# Designing a nanobody against a bacterial orphan protein

The target is an orphan protein from bacteria, or possibly one domain of it: MKKTFTLNHEKIKYPRMVDAAKHEVKKYLKRERNKTLPVDADYWAFDCKFGNTAEDAQVVHVAEISNSISEIEKQGLESFYVEIIARAAQRQVQDFDDEV

The starting nanobody, numbered sequentially along the chain like the target: QVQLQESGGGLVQAGGSLRLSCAASGSGVFILSIGWYRQAPGKEREQVAGINYFGLIDYADSVKGRFTISRDNDTVYLQMNSLKPEDTAVYYCAAGVLGYDPDSDFYEYWGQGTQVTVSS

The two are predicted to dock like this:
């Protein structure tokens, strides 16, 4: 996905809108992880960007997105941009052999 | 409480089209996500399409390129094109409110369902 999330609402309080955004990002990631992998892939990796706007967006690890949204909340910003692109990936077998 | 009203079901020949509508209303709740599910006789209920408040859309692989979900305020539409006999099912509108389990495929509120029948 490539999406600007708007966090202001006429009736819903700002912290609840922030929680809703985190909730929907988590749901999106779960659905993408559960998609059928190509034959030669072992898992879905995610290439992510995050920023106040699409123009400001910088590369982030997928695990940092929830904290990045929390930082938006601390600043009281009314929107943020997130990019999450799934990529079929293979595990490196050597990573299972600790310092053998 | 959330009330969901489906419409637009019916009988159509294979290759035809139908447009389903779901009008959602609720007092004192934030409807975060609305989706369409279907259940054929003897099969499990499956998600067909979903759209959330932020504009994120998802489709089942079996309907990609044929079905289009869209939203206009509190009404969600499912445009179903190139219909096949295997699309025959009861179609349910479902809604999730703020705080629903993101790890669940089930929403808290469900419509009564509308029958879609695709003849060969």
């Amino acid at each position: 996905m490539k999406k600007t999330f708007t966090l202001n609402h006429e009736k819903i309080k700002y912290p609840r809108m922030v929680d809703a955004a985190k909730h929907e990002v988590k749901k999106y990631l779960k659905r993408e992880r559960n998609k059928t992998l190509p034959v030669d892939a072992d898992y879905w990796a995610f290439d992510c960007k995050f920023g106040n706007t699409a123009e400001d967006a910088q590369v982030v690890h997928v695990a940092e997105i929830s904290n990045s949204i929390s930082e938006i909340e601390k600043q009281g910003l009314e929107s943020f941009y997130v990019e999450i692109i799934a990529r079929a990936a293979q595990r490196q077998v050597q990573d299972f052999d600790d310092e053998v | 409480q959330v009330q969901l009203q489906e419409s637009g079901g019916g009988l159509v020949q294979a290759g035809g089209s139908l447009r389903l509508s779901c009008a959602a209303s609720g007092s004192g709740v934030f409807i975060l996500s609305i989706g369409w599910y279907r259940q054929a006789p003897g099969k499990e209920r499956e998600q067909v399409a979903g759209i959330n408040y932020f504009g994120l859309i998802d489709y089942a692989d079996s309907v990609k390129g044929r079905f289009t979900i869209s939203r206009d305020n509190d009404t969600v539409y499912l445009q179903m094109n190139s219909l096949k006999p295997e699309d025959t099912a009861v179609y349910y509108c479902a809604a999730g409110v703020l705080g629903y389990d993101p790890d669940s495929d089930f929403y808290e509120y469900w419509g009564q369902g509308t029958q879609v029948t695709v003849s060969s």

All structures and binding changes here are computer predictions, not laboratory measurements.

## CDR3 and the target's helix

What does a hydroxyl add at nanobody position 106? F106Y changes a CDR3 phenylalanine that has no lasting contact with the target. The result is a large predicted gain, and this mutant becomes the best design so far.

Y106 now rests against the target's H23. The nanobody's Y100 leaves H23, loses a hydrogen bond to the target's K27 and settles against I12, while in CDR2 the backbone of F54 gains a hydrogen bond to the target's K3. The benefit may owe more to this rearrangement than to the hydroxyl itself.

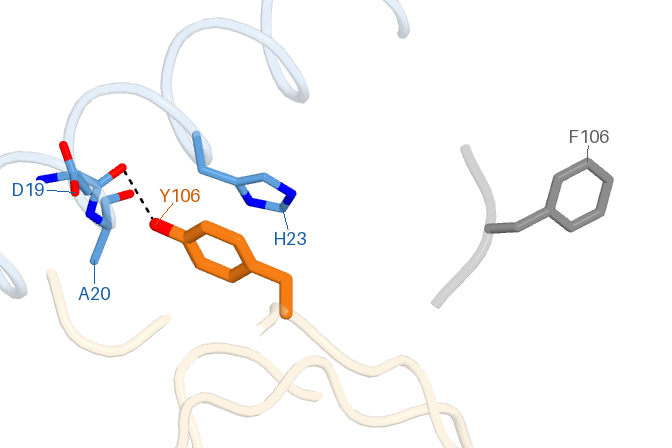
F106Y near target D19, A20 and H23, with the old binder laid onto the new pose, the old side chain gray, the new one orange and target residues blue. Only one of the repeated predictions is pictured each time, with dashes for its possible hydrogen bonds; the description keeps to bonds found in a majority of the models.

## CDR2 between strand and helix

How do larger aromatics fare in CDR2? In F54W+D58Y, the old F54 lies among the target's F5, M17, A20, A21 and E24, and D58 forms salt bridges with the target's R31 and K35 while sitting near the like-charged E32. The predicted effect is positive, and both mutations are carried forward.

W54 keeps the phenylalanine's contacts and adds a hydrogen bond to the backbone of target T6, something its indole NH makes possible. Y58 still lies against R31, with neither the salt bridges nor the repulsion. Either change could help, and their shares cannot be separated. Elsewhere, Y106 slips off the target's H23 and S33 loses a hydrogen bond to K27.

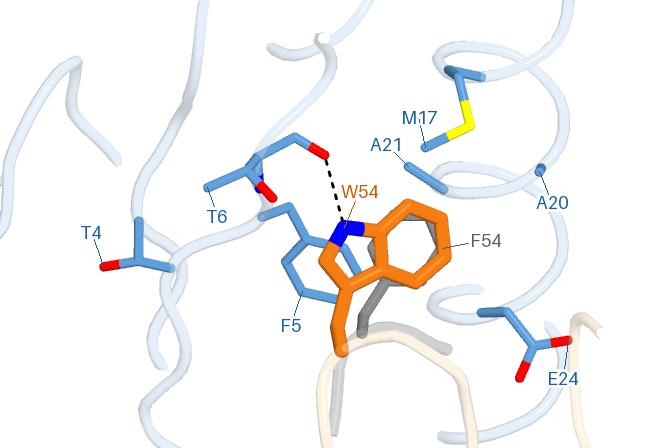
F54W among target T4, F5, T6, M17, A20, A21 and E24.

## CDR3 along the helix face

What happens when a CDR3 glycine acquires a charged side chain? G96E alters a residue that makes no consistent contact with the target. It is predicted to boost binding and joins the best design so far.

E96 forms a salt bridge with the target's K27 and both leans on and hydrogen-bonds to H23, which apparently outweighs having the target's acidic E24 nearby. Its neighbors benefit too: S33 recovers its bond to K27, and Y106 returns to H23 and hydrogen-bonds to the target's D19.

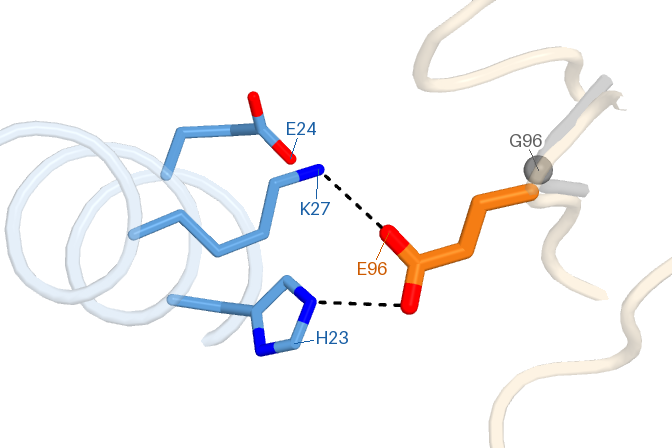
G96E beside target H23, E24 and K27.

How does arginine compare with leucine at position 98? L98R replaces a side chain that leans on the target's R16. The mutant scores level with the best design so far and is not kept. R98 puts one positive charge near another, but the backbone of nanobody P102 gains a hydrogen bond to R16, perhaps offsetting the cost.

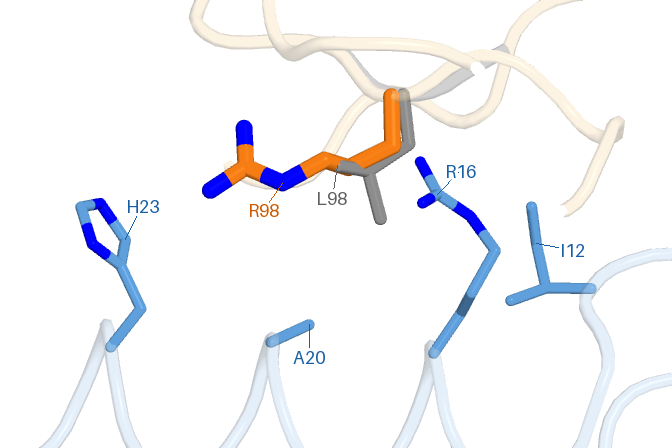
L98R with target I12, R16, A20 and H23.

## The tip of CDR2

Can leucine do the work of tryptophan? W54L replaces the ring that touches the target's F5, M17, A20, A21 and E24 and hydrogen-bonds to T6. This is predicted to be damaging, so W54 stays.

L54 retains only the contact with F5 and the backbone bond to K3. Nearby, the nanobody's L32 loses the target's A20 and E24, and Y53 loses H9. Leucine seems too small to span the gap between strand and helix, so hydrophobicity alone is probably not enough.

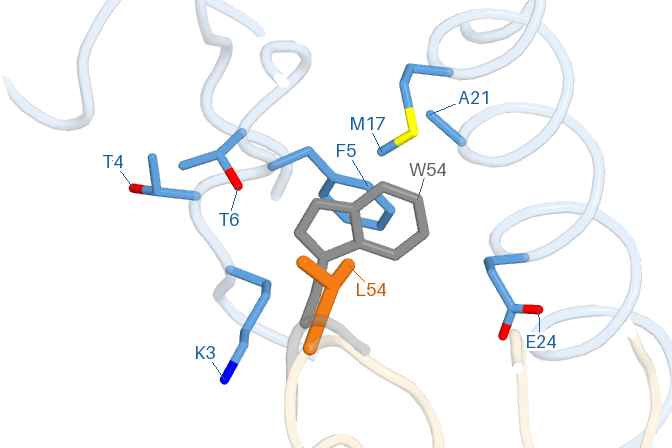
W54L among target K3, T4, F5, T6, M17, A21 and E24.

What about an acid next door? G55D changes a glycine that only grazes the target's K3. Predicted binding is essentially unchanged, and the glycine remains. D55 hydrogen-bonds to K3 through its backbone but forms no salt bridge, so the new charge appears to go unused. Y106 also loses its bond to the target's D19.

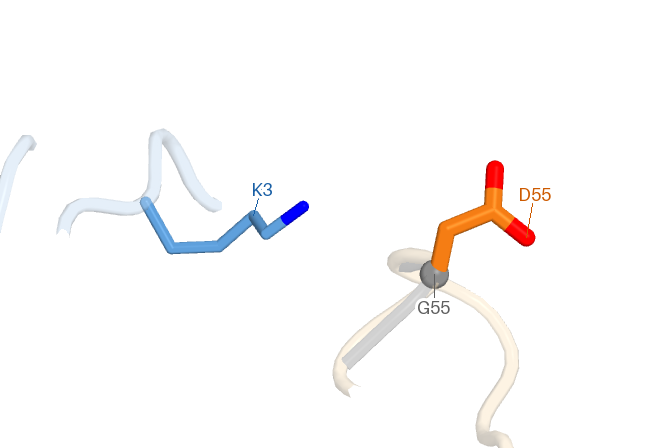
G55D next to target K3.

## CDR3 around the target's R16 and D19

Does side-chain length matter at position 101? D101E lengthens a residue whose only contact is a backbone hydrogen bond to the target's R16. It is predicted to be tolerated, with no gain that would justify keeping it. E101 makes the same bond, as one would expect of a contact that does not involve the side chain.

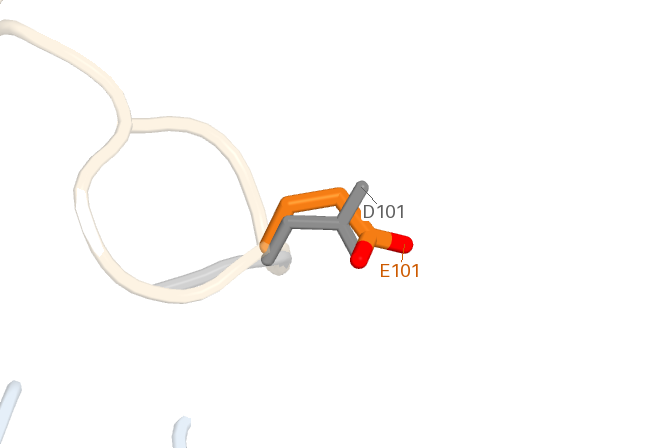
D101E, with no target residue close enough to be drawn.

What do two positive charges do to this loop? D101K+Y106R replaces that same aspartate along with the tyrosine that touches the target's H23 and hydrogen-bonds to D19. The predicted effect is neutral, and neither mutation is adopted.

K101 preserves the backbone bond despite the reversed charge. R106 still lies against H23 and forms a salt bridge with D19, while L98 loses touch with the target's R16. Arginine seems able to cover the tyrosine's roles, although opposing effects of the two mutations could be cancelling.

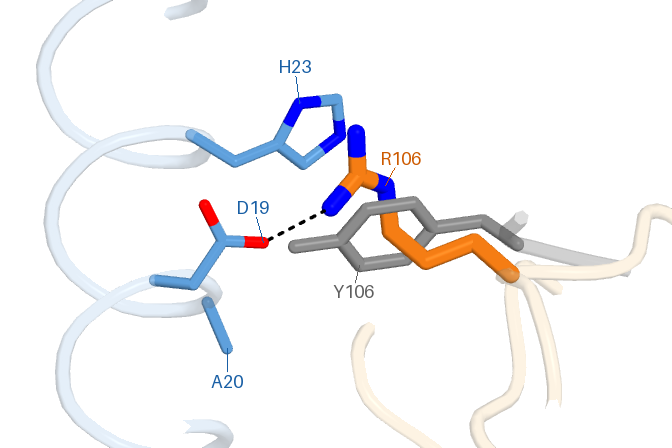
Y106R near target D19, A20 and H23.

## Hydrophobic contacts across the three loops

Does CDR1 need a ring at position 30? F30L swaps out a phenylalanine nestled against the target's H9, I12 and M17. The mutant scores about the same as the best design so far, which stays as it is. L30 holds on to I12 and M17. Both it and Y53 lose H9, while L98 picks up I12, so covering the two nonpolar target residues may be what counts.

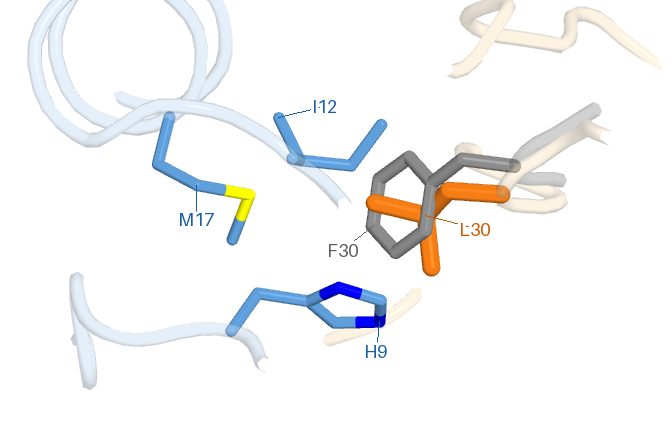
F30L against target H9, I12 and M17.

What comes of two conservative swaps? In L56I+Y100F, the original leucine touches the target's M1 and Y28, and the tyrosine touches K11 and I12. There is no clear predicted gain or loss, and the pair is set aside. I56 adds contacts with the target's K3 and F5, and F100 keeps the tyrosine's partners. A longer list of contacts need not mean better predicted binding.

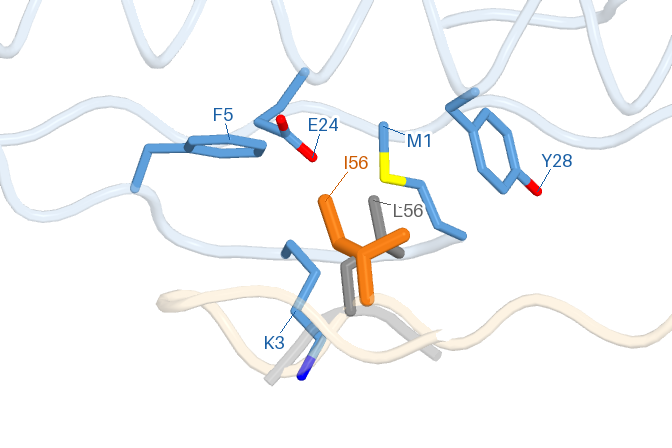
L56I with target M1, K3, F5, E24 and Y28.

How much does the hydroxyl at 106 matter in this setting? Y106F restores the starting residue in place of the tyrosine that meets the target's D19 and H23. The reversal is predicted to be tolerated but brings no advantage, so Y106 is retained.

F106 gives up the D19 hydrogen bond and lies against A20 and H23, whereas in the starting design it had no lasting contact. Perhaps the mutations adopted since then hold CDR3 in place, making the hydroxyl dispensable. The effect of a mutation can depend on the sequence around it.

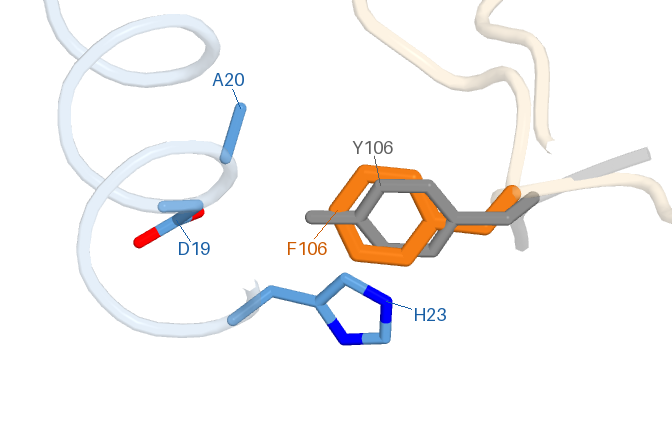
Y106F near target D19, A20 and H23.

## Charges facing the target's lysines and arginines

Can acids make use of nearby positive charges? G55E+G99D replaces one glycine that brushes the target's K3 and another whose backbone hydrogen-bonds to R16. Predicted binding stays about where it was, and both glycines remain. E55 only skims K3, and D99 skims I12 and R16 without the backbone bond. Neither forms a salt bridge, which suggests that mere proximity to an opposite charge achieves little.

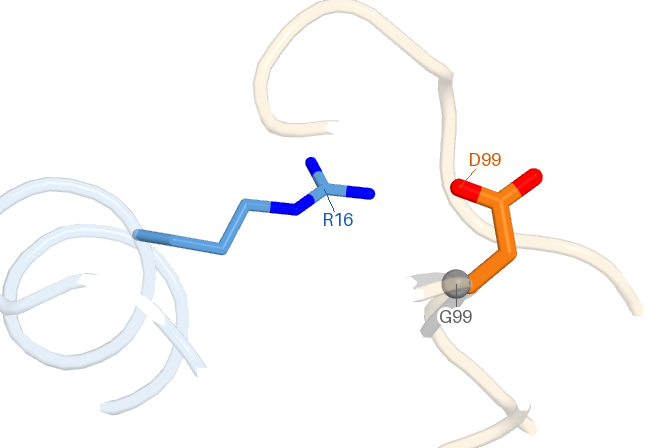
G99D beside target R16.

How does a lysine fare in CDR1? S33K replaces a small residue that hydrogen-bonds to the target's K27. The outcome is a predicted loss, and the serine is kept.

K33 does form a salt bridge with the target's E24, but it also sits close to the positive K27 and R31. In addition, L32 loses the target's A20 and E96 no longer leans on H23. Repulsion and crowding probably cost more than the bridge returns.

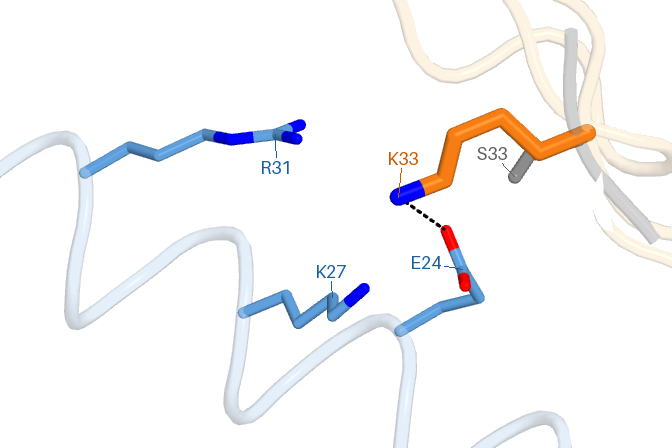
S33K among target E24, K27 and R31.

Is one acid as good as another at position 96? E96D+Y106F shortens the glutamate that engages the target's H23 and K27, and removes the hydroxyl that bonds to D19. This mutant scores below the best design so far and is dropped.

D96 keeps the K27 salt bridge and remains near E24, but loses all contact with H23. F106 lies against A20 and H23, just as it does when introduced alone. Because Y106F alone is neutral, E96D is the likely cause: glutamate's extra carbon seems necessary to reach both partners.

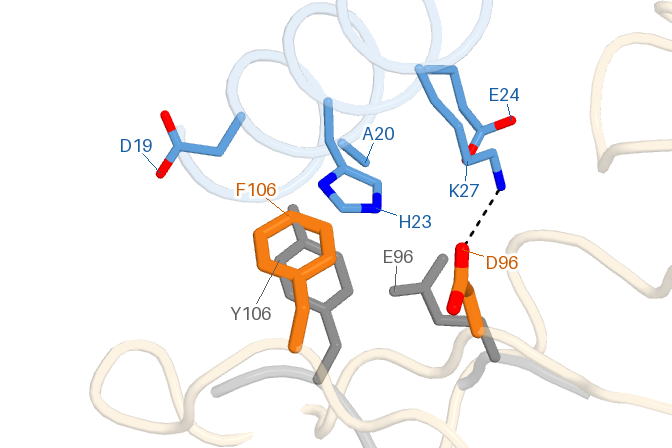
E96D+Y106F with target D19, A20, H23, E24 and K27.

## The edges of the interface

What does the ring beside W54 contribute? Y53S replaces a CDR2 tyrosine resting on the target's H9 and M17. It is predicted to diminish binding, so the tyrosine stays. S53 makes no lasting contact with the target, and no other residue compensates. Serine keeps a hydroxyl but presumably lacks the bulk to cover this patch.

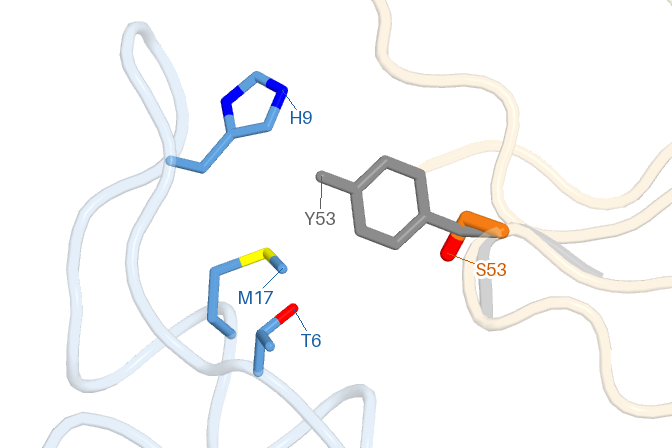
Y53S near target T6, H9 and M17.

What does an acid do at the far end of CDR2? Y59E changes a residue that has only glancing contact with the target's K35. The predicted effect is negligible, and the mutation is not carried forward. E59 hydrogen-bonds to K35 through its backbone and makes no salt bridge, so the side chain probably matters little to the interface.

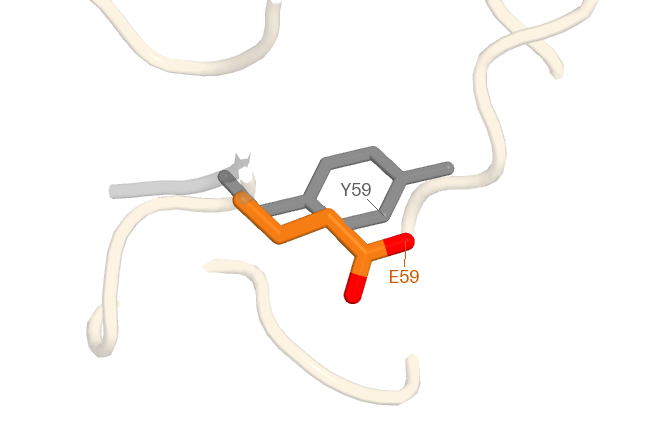
Y59E, with no target residue near enough to be shown.

Must position 100 be aromatic? Y100L replaces the CDR3 tyrosine lying against the target's K11 and I12. The mutant scores on a par with the best design so far and does not displace it. L100 keeps both contacts, while P102 gains a backbone bond to the target's R16 and Y106 loses its bond to D19. With tyrosine, phenylalanine and leucine all touching the same residues, a sizeable nonpolar surface appears sufficient.

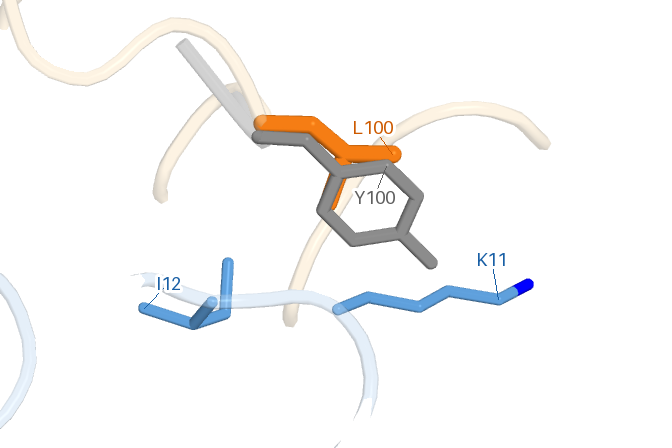
Y100L against target K11 and I12.

## What this target wants from a binder

The best design overall carries F54W+D58Y+G96E+F106Y. It scores far above the starting nanobody, and its interface is predicted with confidence.

Its sequence is: QVQLQESGGGLVQAGGSLRLSCAASGSGVFILSIGWYRQAPGKEREQVAGINYWGLIYYADSVKGRFTISRDNDTVYLQMNSLKPEDTAVYYCAAEVLGYDPDSDYYEYWGQGTQVTVSS

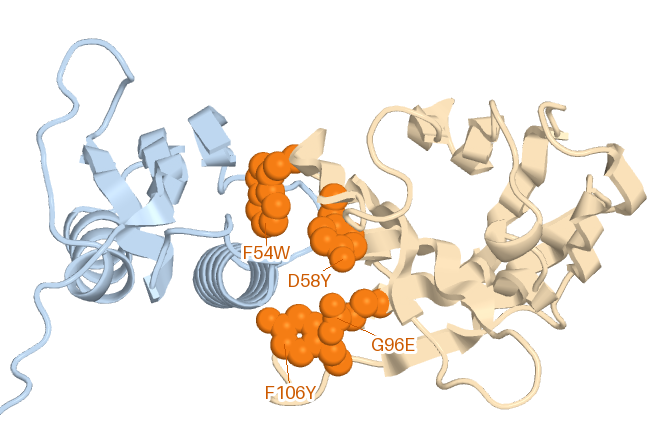
The whole final complex, with the target pale blue, the binder pale orange and the side chains that differ from the start as orange spheres.

The predictions favor aromatic bulk at the tip of CDR2. Nanobody W54 fills the space between the target's F5 and the helix bearing M17, A20, A21 and E24, and Y53 covers H9 and M17. Y58 lies against the target's R31, though its own contribution is untested.

Along the helix, they favor a glutamate at nanobody position 96, long enough to reach both H23 and K27 on the target, and a small polar residue at 33. Position 106 suits a large side chain against H23: tyrosine brings the large early predicted gain, although phenylalanine, or arginine together with D101K, does about as well in the improved design. Nanobody positions 30, 56 and 100 accept the other hydrophobic residues tried, and 55, 59, 98, 99 and 101 take new charges without predicted benefit.

The changes to avoid, by these predictions, are shrinking the rings at nanobody positions 53 and 54, shortening the acid at 96, and placing a lysine at 33, where pairing with the target's E24 also means facing K27 and R31.